Designing a nanobody against Ta1429

A surface rich in charged and polar side chains is awkward to bind, because a partner has to compensate for the water it displaces. That was the problem posed by the UPF0159 protein Ta1429 from Thermoplasma acidophilum. All structures and binding changes described here were computed, and none was measured.

Target sequence: EKVRLIKYSNEREEMQKVLALLMYPFAEDASGIISRIKAMELSEASAILERIRDLRKNRRMKVGRPFEAVNYVFEVTTNYGAFRDLQRHRFLSIVRKPLTVSYGFDVPPIIAKMPDLSEEYAEAMKDAERVYRIIKERYGAWIAQYAVPFAYRYPVVFTTNLAEATYFIELRSTPQAHFDLRDIAIRMYNEIKSVHPSLAGIIKFV

Starting nanobody: QVQLVESGGALVQPGGSLRLSCAASGRTFSEYAMRWYRQAPGKEREWVAGITGSGGLTSYEDSVKGRFTISRDDARNTVYLQMNSLKPEDTAVYYCAKDYYEGSGLYPSDYWGQGTQVTVSS

The two are predicted to dock like this:
């Protein structure tokens, strides 16, 4: 799969944590806040989050530091060129594998429209794959990486939080974003929405 | 090891309805989200709908919102997808997914069953 959400926590617990952090500056003590939030109905908690969503008038208005408390781990399998752009966001920890030919390659849309160029592109990729396998057998995987074109995919695991994910998704889901990053952003949004539908509401400008 | 068994897929005319079922095993079914995905031939698997554990909040991909309804029966460890107003573009193998690592561990396991084929054509 191109984008996998591989780690998240129960949404009710995450919502309670965010609400506690949002309310803390206005409270006399933390234990009173925690007790009140634990007693709160899910619908009430969701309504507060909807109110916060409504206050964001445009994508330049950040969601706030309390949303940094909601953490995710994603695995993204995409071409190396798109991944270099992804890592410029400097989310959090990134764990990479060596480049390989094992995950296939991407064909840019402009080439995909041209059958003759698509065929030539695929043959060039197959040639690179053959060279990679020869070098790997003789010199090992570390050296063989240099034969892998940027169009080849590989999986990367990274951690992020809801505040940073919101910024990334709202920035890269626009039509002006590079097609690979836009697709990743929309898939990340859908993955978060699938497990955290109330919290995903803060991601307004998709 | 958890197993997921999807059923209910069929051939149906445009505008028709189907109800898919996903039977799951496991003691903590009610605590975790259940999700439906679909995969058309030659395409990547795409998320369709999700339902949270306790609380039962639902979410949908934009193209199915208003037509599909996800629900769960925690007593039977079963998730349903009611599909109405079906369109040819809904043709796919449908898969359910369950979170088996309390908080989705870093090492993926096989989350997918065989799926159930839904075909929408005249």
């Amino acid at each position: 799969e191109k984008v996998r959400l591989i780690k998240y926590s129960n949404e009710r617990e995450e919502m309670q944590k965010v609400l506690a952090l949002l309310m803390y500056p206005f409270a006399e003590d933390a234990s009173g806040i925690i007790s009140r939030i634990k007693a709160m109905e899910l619908s009430e908690a969701s309504a507060i989050l909807e109110r916060i969503r409504d206050l964001r008038k445009n994508r330049r208005m950040k969601v706030g530091r309390p949303f940094e408390a909601v953490n995710y781990v994603f695995e993204v399998t995409t071409n190396y060129g798109a991944f270099r752009d992804l890592q410029r966001h400097r989310f959090l920890s990134i764990v990479r594998k060596p480049l390989t030919v094992s995950y296939g390659f991407d064909v840019p849309p402009i080439i995909a429209k041209m059958p003759d160029l698509s065929e030539e592109y695929a043959e060039a990729m197959k040639d690179a794959e053959r060279v990679y396998r020869i070098i790997k057998e003789r010199y090992g995987a570390w050296i063989a990486q240099y034969a892998v074109p940027f169009a080849y995919r590989y999986p990367v695991v990274f951690t992020t939080n809801l505040a940073e994910a919101t910024y990334f998704i709202e920035l890269r889901s626009t039509p002006q974003a590079h097609f690979d990053l836009r697709d990743i952003a929309i898939r990340m949004y859908n993955e978060i929405k699938s497990v955290h539908p109330s919290l995903a509401g803060i991601i307004k400008f998709v | 090891q958890v197993q997921l068994v999807e059923s209910g897929g069929a051939l149906v005319q445009p505008g028709g309805s189907l109800r898919l079922s996903c039977a799951a095993s496991g003691r903590t079914f009610s605590e975790y989200a259940m999700r439906w995905y679909r995969q058309a031939p030659g395409k990547e698997r795409e998320w369709v709908a999700g339902i949270t554990g306790s609380g039962g909040l639902t979410s949908y991909e934009d193209s199915v919102k208003g037509r599909f309804t996800i629900s769960r029966d925690d007593a039977r460890n079963t998730v349903y997808l009611q599909m109405n107003s079906l369109k040819p573009e809904d043709t796919a193998v449908y898969y359910c997914a369950k979170d088996y690592y309390e908080g989705s561990g870093l090492y993926p396991s096989d989350y997918w069953g065989q799926g159930t084929q839904v075909t929408v054509s005249s």

Residues are numbered sequentially along each chain, without an antibody scheme. Every mutation was in the nanobody, and each mutant was compared with its parent, the best design up to that point.

The first mutant changed Ser59 to Glu in CDR2, and Gly103 to Asp and Ser104 to Tyr in CDR3. The starting nanobody could not be placed reliably on the target, so the old residues had no assignable contacts. Predicted binding stayed just as poor. The mutant found no settled position either and was dropped.

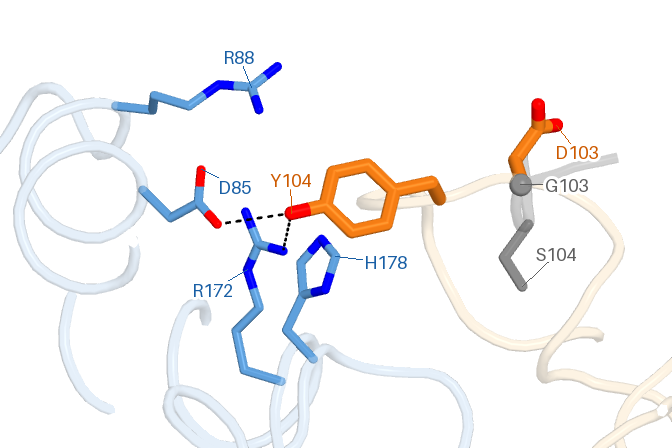
Ser104 to Tyr and Gly103 to Asp are shown with the parent overlaid on the mutant's pose, old side chains in gray, new ones in orange, and target Asp85, Arg88, Arg172 and His178 in blue. Here and below, any dashes link polar atoms that lie close in one sampled model; some don't hold up in repeat predictions, and the text doesn't count them.

Next came Lys98 to Ala and Glu102 to Lys, both in CDR3 and again without known partners. Computed binding was as poor as before. The placement remained uncertain, and the starting design stayed the parent.

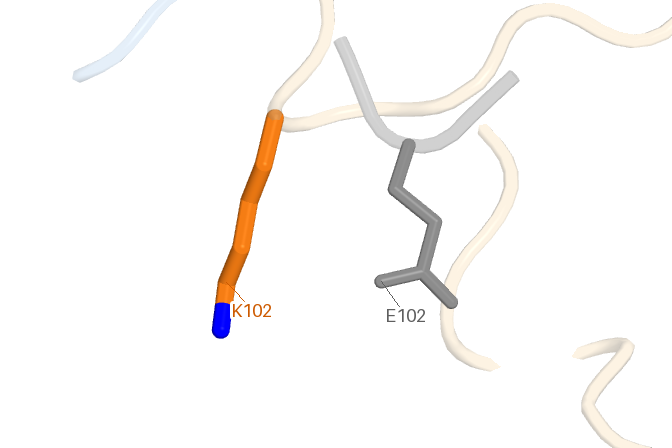
Glu102 to Lys is shown with the parent overlaid on the mutant's pose and no target residue near enough to draw.

The third mutant changed Lys98 to Arg, Ser104 to Asn, Gly105 to Thr and Pro108 to Val in the same unplaced loop. Predicted affinity increased greatly, and this became the parent. Val108 lay against target Leu5, Ile6 and Tyr8, its backbone hydrogen-bonded to that of Ile6, while Thr105 rested on target Lys7. Arg98 and Asn104 made no lasting contact. Proline lacks an amide hydrogen, and valine and threonine favor extended chains, so the loop had plausibly become able to pair with the target's strand, although no mutation was tested alone.

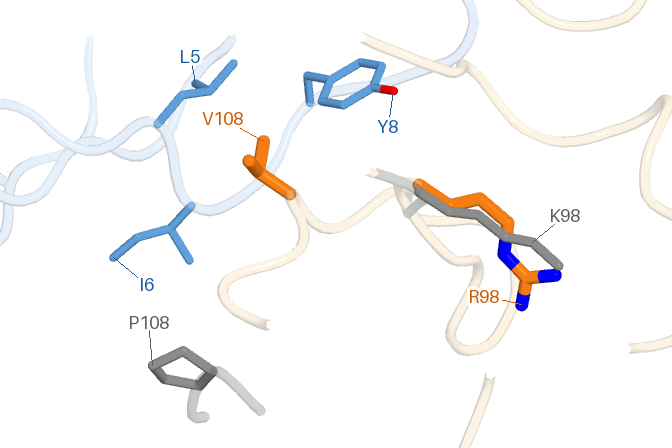
Pro108 to Val and Lys98 to Arg are shown with target Leu5, Ile6 and Tyr8, the parent overlaid on the mutant's pose.

Arg27 to Phe and Glu31 to Ser in CDR1 were then combined with Arg98 to Ala. None of the old residues consistently touched the target. The modelled interaction got weaker, and the parent was kept. The replacements made no lasting contact either, so the contacts did not explain the loss.

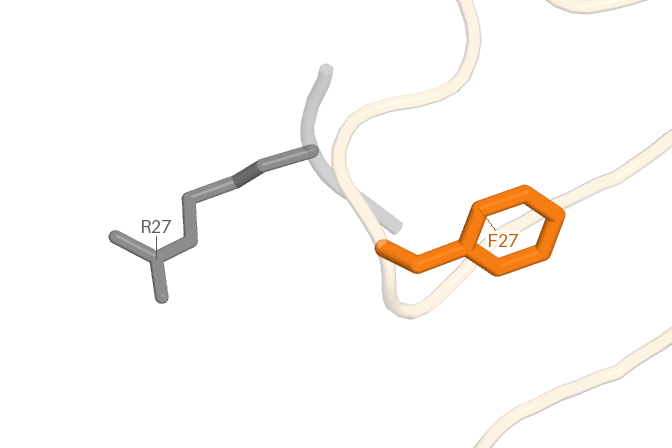
Arg27 to Phe is shown with no target residue within drawing range.

The next mutant carried Ser54 to Asp, Arg98 to Lys and Leu106 to Ile. Of these, only Leu106 had engaged the target, pairing with the backbone of Tyr8 and lying against Tyr8 and Asn10. Computed binding was essentially unchanged, and the set was not kept. Ile106 preserved those contacts and added target Ser9, while Asp54 formed a salt bridge with target Arg12. An exposed ion pair may barely repay its desolvation, and nanobody Ser59 also lost its packing against target Lys193.

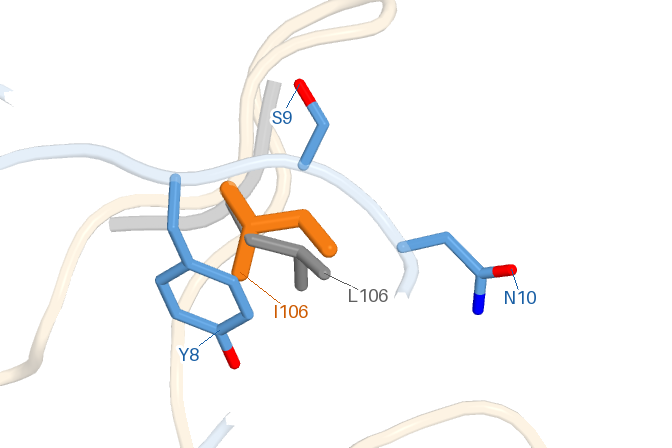
Leu106 to Ile is shown with target Tyr8, Ser9 and Asn10.

Leu106 to Ile, at that same strand contact, was then paired with Ala97 to Thr, where the alanine had no regular target partner. The pair was predicted to improve binding and was carried forward. Ile106 again reached target Ser9, while Thr97 stayed out of the interface. Nanobody Arg35 gained packing against target Val195, and nanobody Tyr37 both packed against and hydrogen-bonded to target Glu191. Since Ile106 had brought no net gain in different company, Thr97 may have helped indirectly, but their effects were not separated.

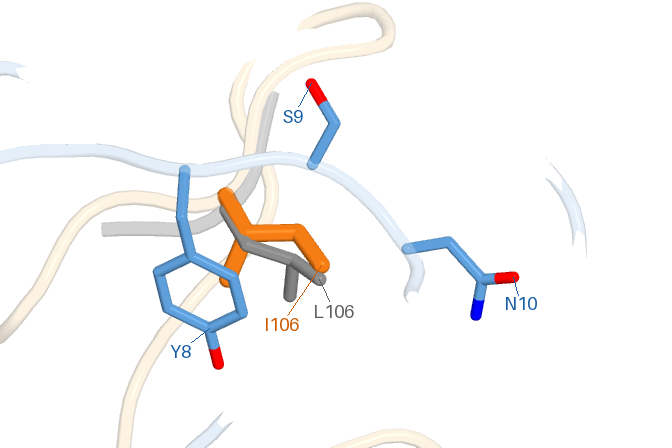
Leu106 to Ile is shown in this mutant beside target Tyr8, Ser9 and Asn10.

On this parent, Ser54 to Glu altered a CDR2 residue that had no persistent contact. Predicted affinity hardly moved, so serine stayed. Glu54 hydrogen-bonded to target Asn10 and formed a salt bridge with target Arg12, while nanobody Tyr37 and Ile106 lost some packing. As with aspartate, reaching that arginine seemed to be worth little overall.

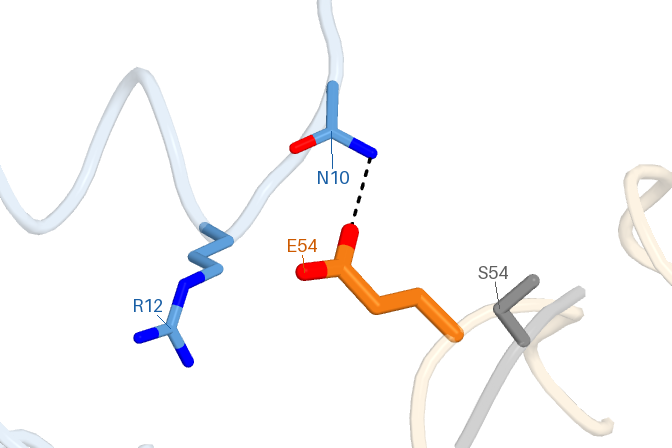
Ser54 to Glu is shown with target Asn10 and Arg12.

Thr105 to Glu replaced the residue resting on target Lys7. The modelled interaction was about as strong as before, and the parent stood. Glu105 still lay against the lysine and added a hydrogen bond to target Ser9, but nanobody Tyr37 lost its packing against target Glu191. Gains and losses may have cancelled.

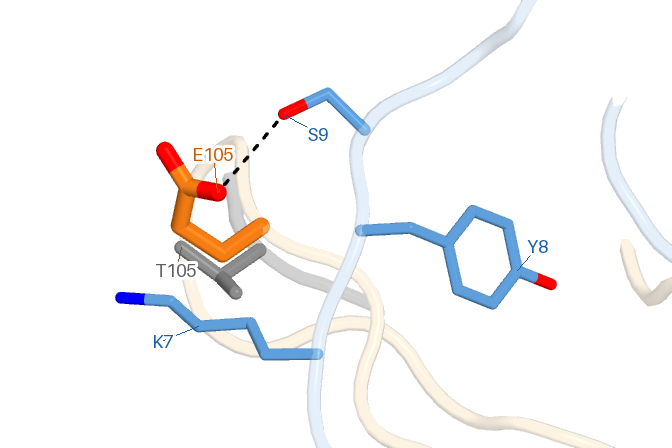
Thr105 to Glu is shown with target Lys7, Tyr8 and Ser9.

Arg35 to Asn and Ser59 to Glu both faced a target helix. Arg35 had formed a salt bridge with target Glu191, hydrogen-bonded to Ser194 and leaned on Ser194 and Val195. Ser59 had touched target Lys193 and hydrogen-bonded to its backbone. Computed binding went down sharply, and the pair was discarded. The nanobody could no longer be placed with confidence. Asparagine lacks arginine's reach and charge, and glutamate may not fit where a small hydroxyl met the backbone, so either could have been responsible.

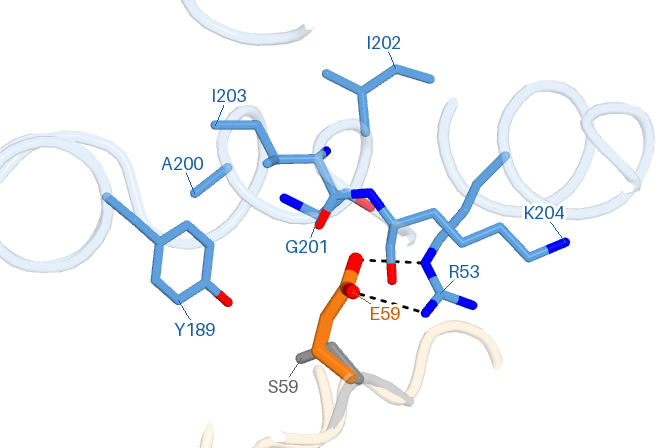
Ser59 to Glu is shown with the parent overlaid on the mutant's pose, among target residues including Arg53, Tyr189 and Lys204.

Ala33 to Gln, in CDR1, lengthened a side chain that had only grazed target Tyr8. Predicted affinity increased, making this the parent. Gln33 hydrogen-bonded to the backbone of target Ser194 and Val195 and lay against Val195. Its amide probably suited the end of this helix, where backbone groups lack their usual partners. Nanobody Asn104 also paired with the backbone of target Asn10, and framework Glu44 formed a salt bridge with target Arg187, although nanobody Arg35 and Tyr37 let go of target Glu191.

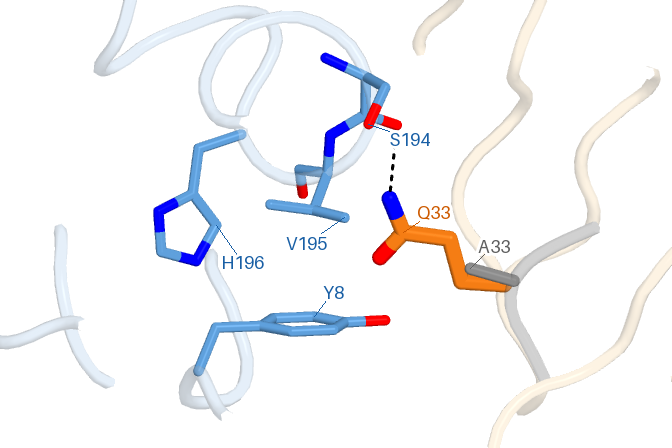
Ala33 to Gln is shown with target Tyr8, Ser194, Val195 and His196.

Val108 to Thr put a hydroxyl in place of a methyl on the residue covering target Leu5, Ile6 and Tyr8. Computed binding held roughly level, and valine was retained. Thr108 kept the backbone pairing and hydrogen-bonded to the backbone of target Leu5, but no longer packed against Ile6. The similar branched shape apparently sufficed, with a polar contact replacing a nonpolar one.

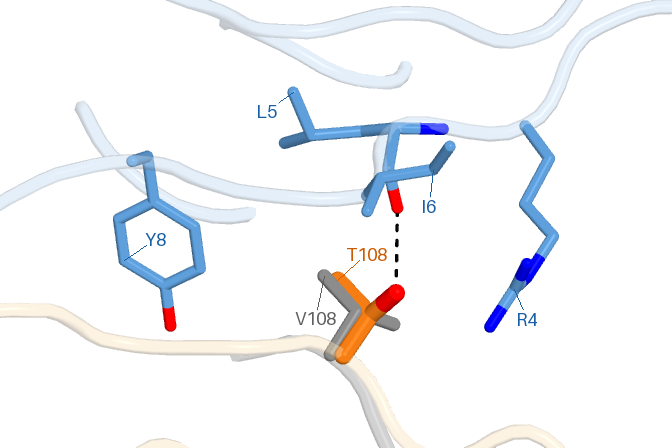
Val108 to Thr is shown with target Arg4, Leu5, Ile6 and Tyr8.

Ser54 to Asp was then combined with Thr105 to Glu. In this parent, the serine just brushed target Leu42 and the threonine lay on target Lys7. There was no appreciable change in predicted affinity, and neither was adopted. Asp54 touched target Arg12 and Glu105 formed a salt bridge with Lys7. Nanobody Asn104 and Gln33, however, lost hydrogen bonds to the backbone of target Asn10 and Val195 respectively, perhaps offsetting the gains.

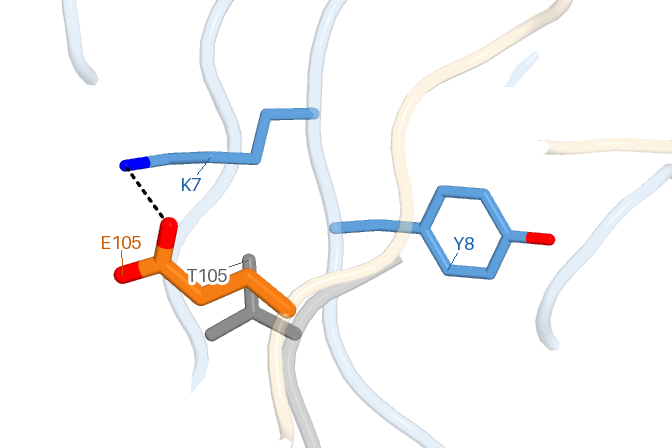
Thr105 to Glu is shown with target Lys7 and Tyr8.

Another mutant joined Glu102 to Lys, at a position without stable target contact, to Thr105 to Glu beside target Lys7. This combination was predicted to impair binding and was set aside. Glu105 again formed its salt bridge, and the same hydrogen bonds to the target backbone disappeared. Lys102 found no partner, so any cost of reversing that charge was presumably indirect.

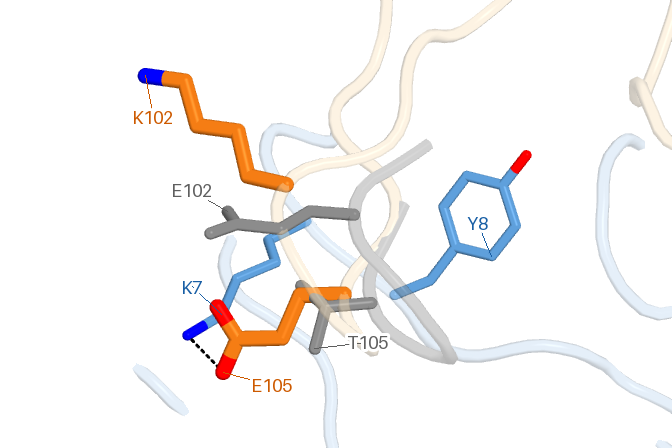
Thr105 to Glu and Glu102 to Lys are shown with target Lys7 and Tyr8.

Thr105 to Glu was also made alone on this parent, again replacing the threonine against target Lys7. The modelled interaction got slightly weaker, and threonine stayed. The salt bridge formed, but nanobody Asn104 lost a hydrogen bond to the backbone of target Asn10 and its packing against target Glu13. No mutant containing Glu105 had beaten its parent, which suggested that its polar contacts at best paid for disturbances elsewhere.

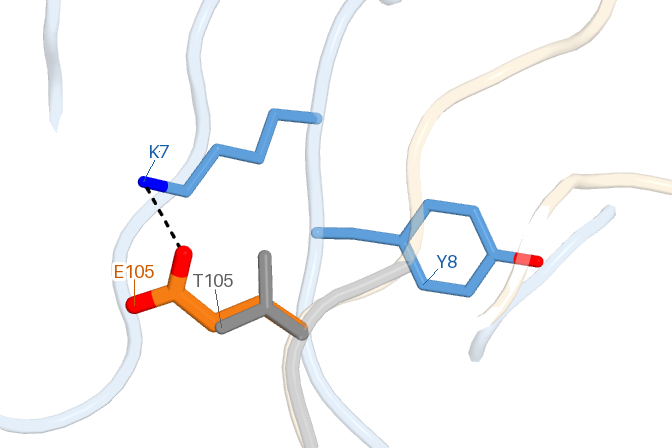
The single mutation Thr105 to Glu is shown beside target Lys7 and Tyr8.

The best design overall was therefore the Ala33 to Gln mutant, which also carried Ala97 to Thr, Lys98 to Arg, Ser104 to Asn, Gly105 to Thr, Leu106 to Ile and Pro108 to Val. Its interface was confidently modelled, and its predicted binding was far stronger than at the start.

Final nanobody: QVQLVESGGALVQPGGSLRLSCAASGRTFSEYQMRWYRQAPGKEREWVAGITGSGGLTSYEDSVKGRFTISRDDARNTVYLQMNSLKPEDTAVYYCTRDYYEGNTIYVSDYWGQGTQVTVSS

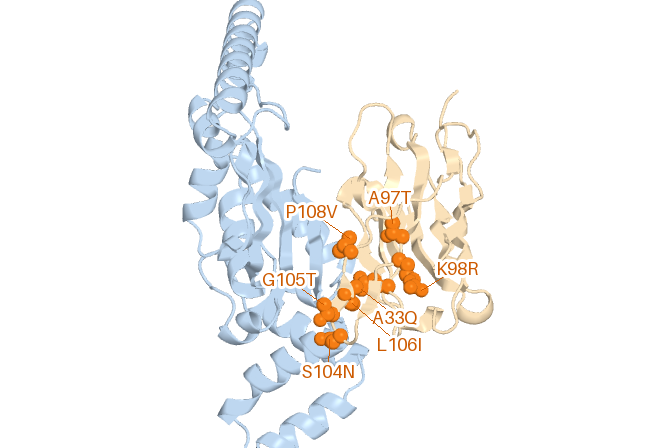
The whole final complex is shown with the target in pale blue, the nanobody in pale orange, and side chains that differ from the start as orange spheres.

The predictions favored a binder that engaged both a strand and a helix of this target. Along the strand, they favored an extended CDR3 pairing with the backbone of target Ile6, Tyr8 and Asn10. That meant asparagine at nanobody position 104 and beta-branched side chains beyond it: threonine at 105, isoleucine at 106, where leucine also paired, and valine or threonine at 108. At the helix, they favored a long amide at 33 to reach the backbone, with arginine retained at 35 and a small hydroxyl at 59. Framework Trp47 lay on target Asn190, Lys193 and Ser194, and framework Glu44 and Asp62 met target Arg187 and Lys193.

The predictions argued against replacing nanobody Arg35 and Ser59 together, against the original CDR3 with its Gly105 and Pro108, and against assuming that residues outside the interface could be changed freely. Acids at 54 or 105 reached the target's basic side chains without raising predicted affinity, whereas the designs that advanced combined close packing with hydrogen bonds to the target's backbone.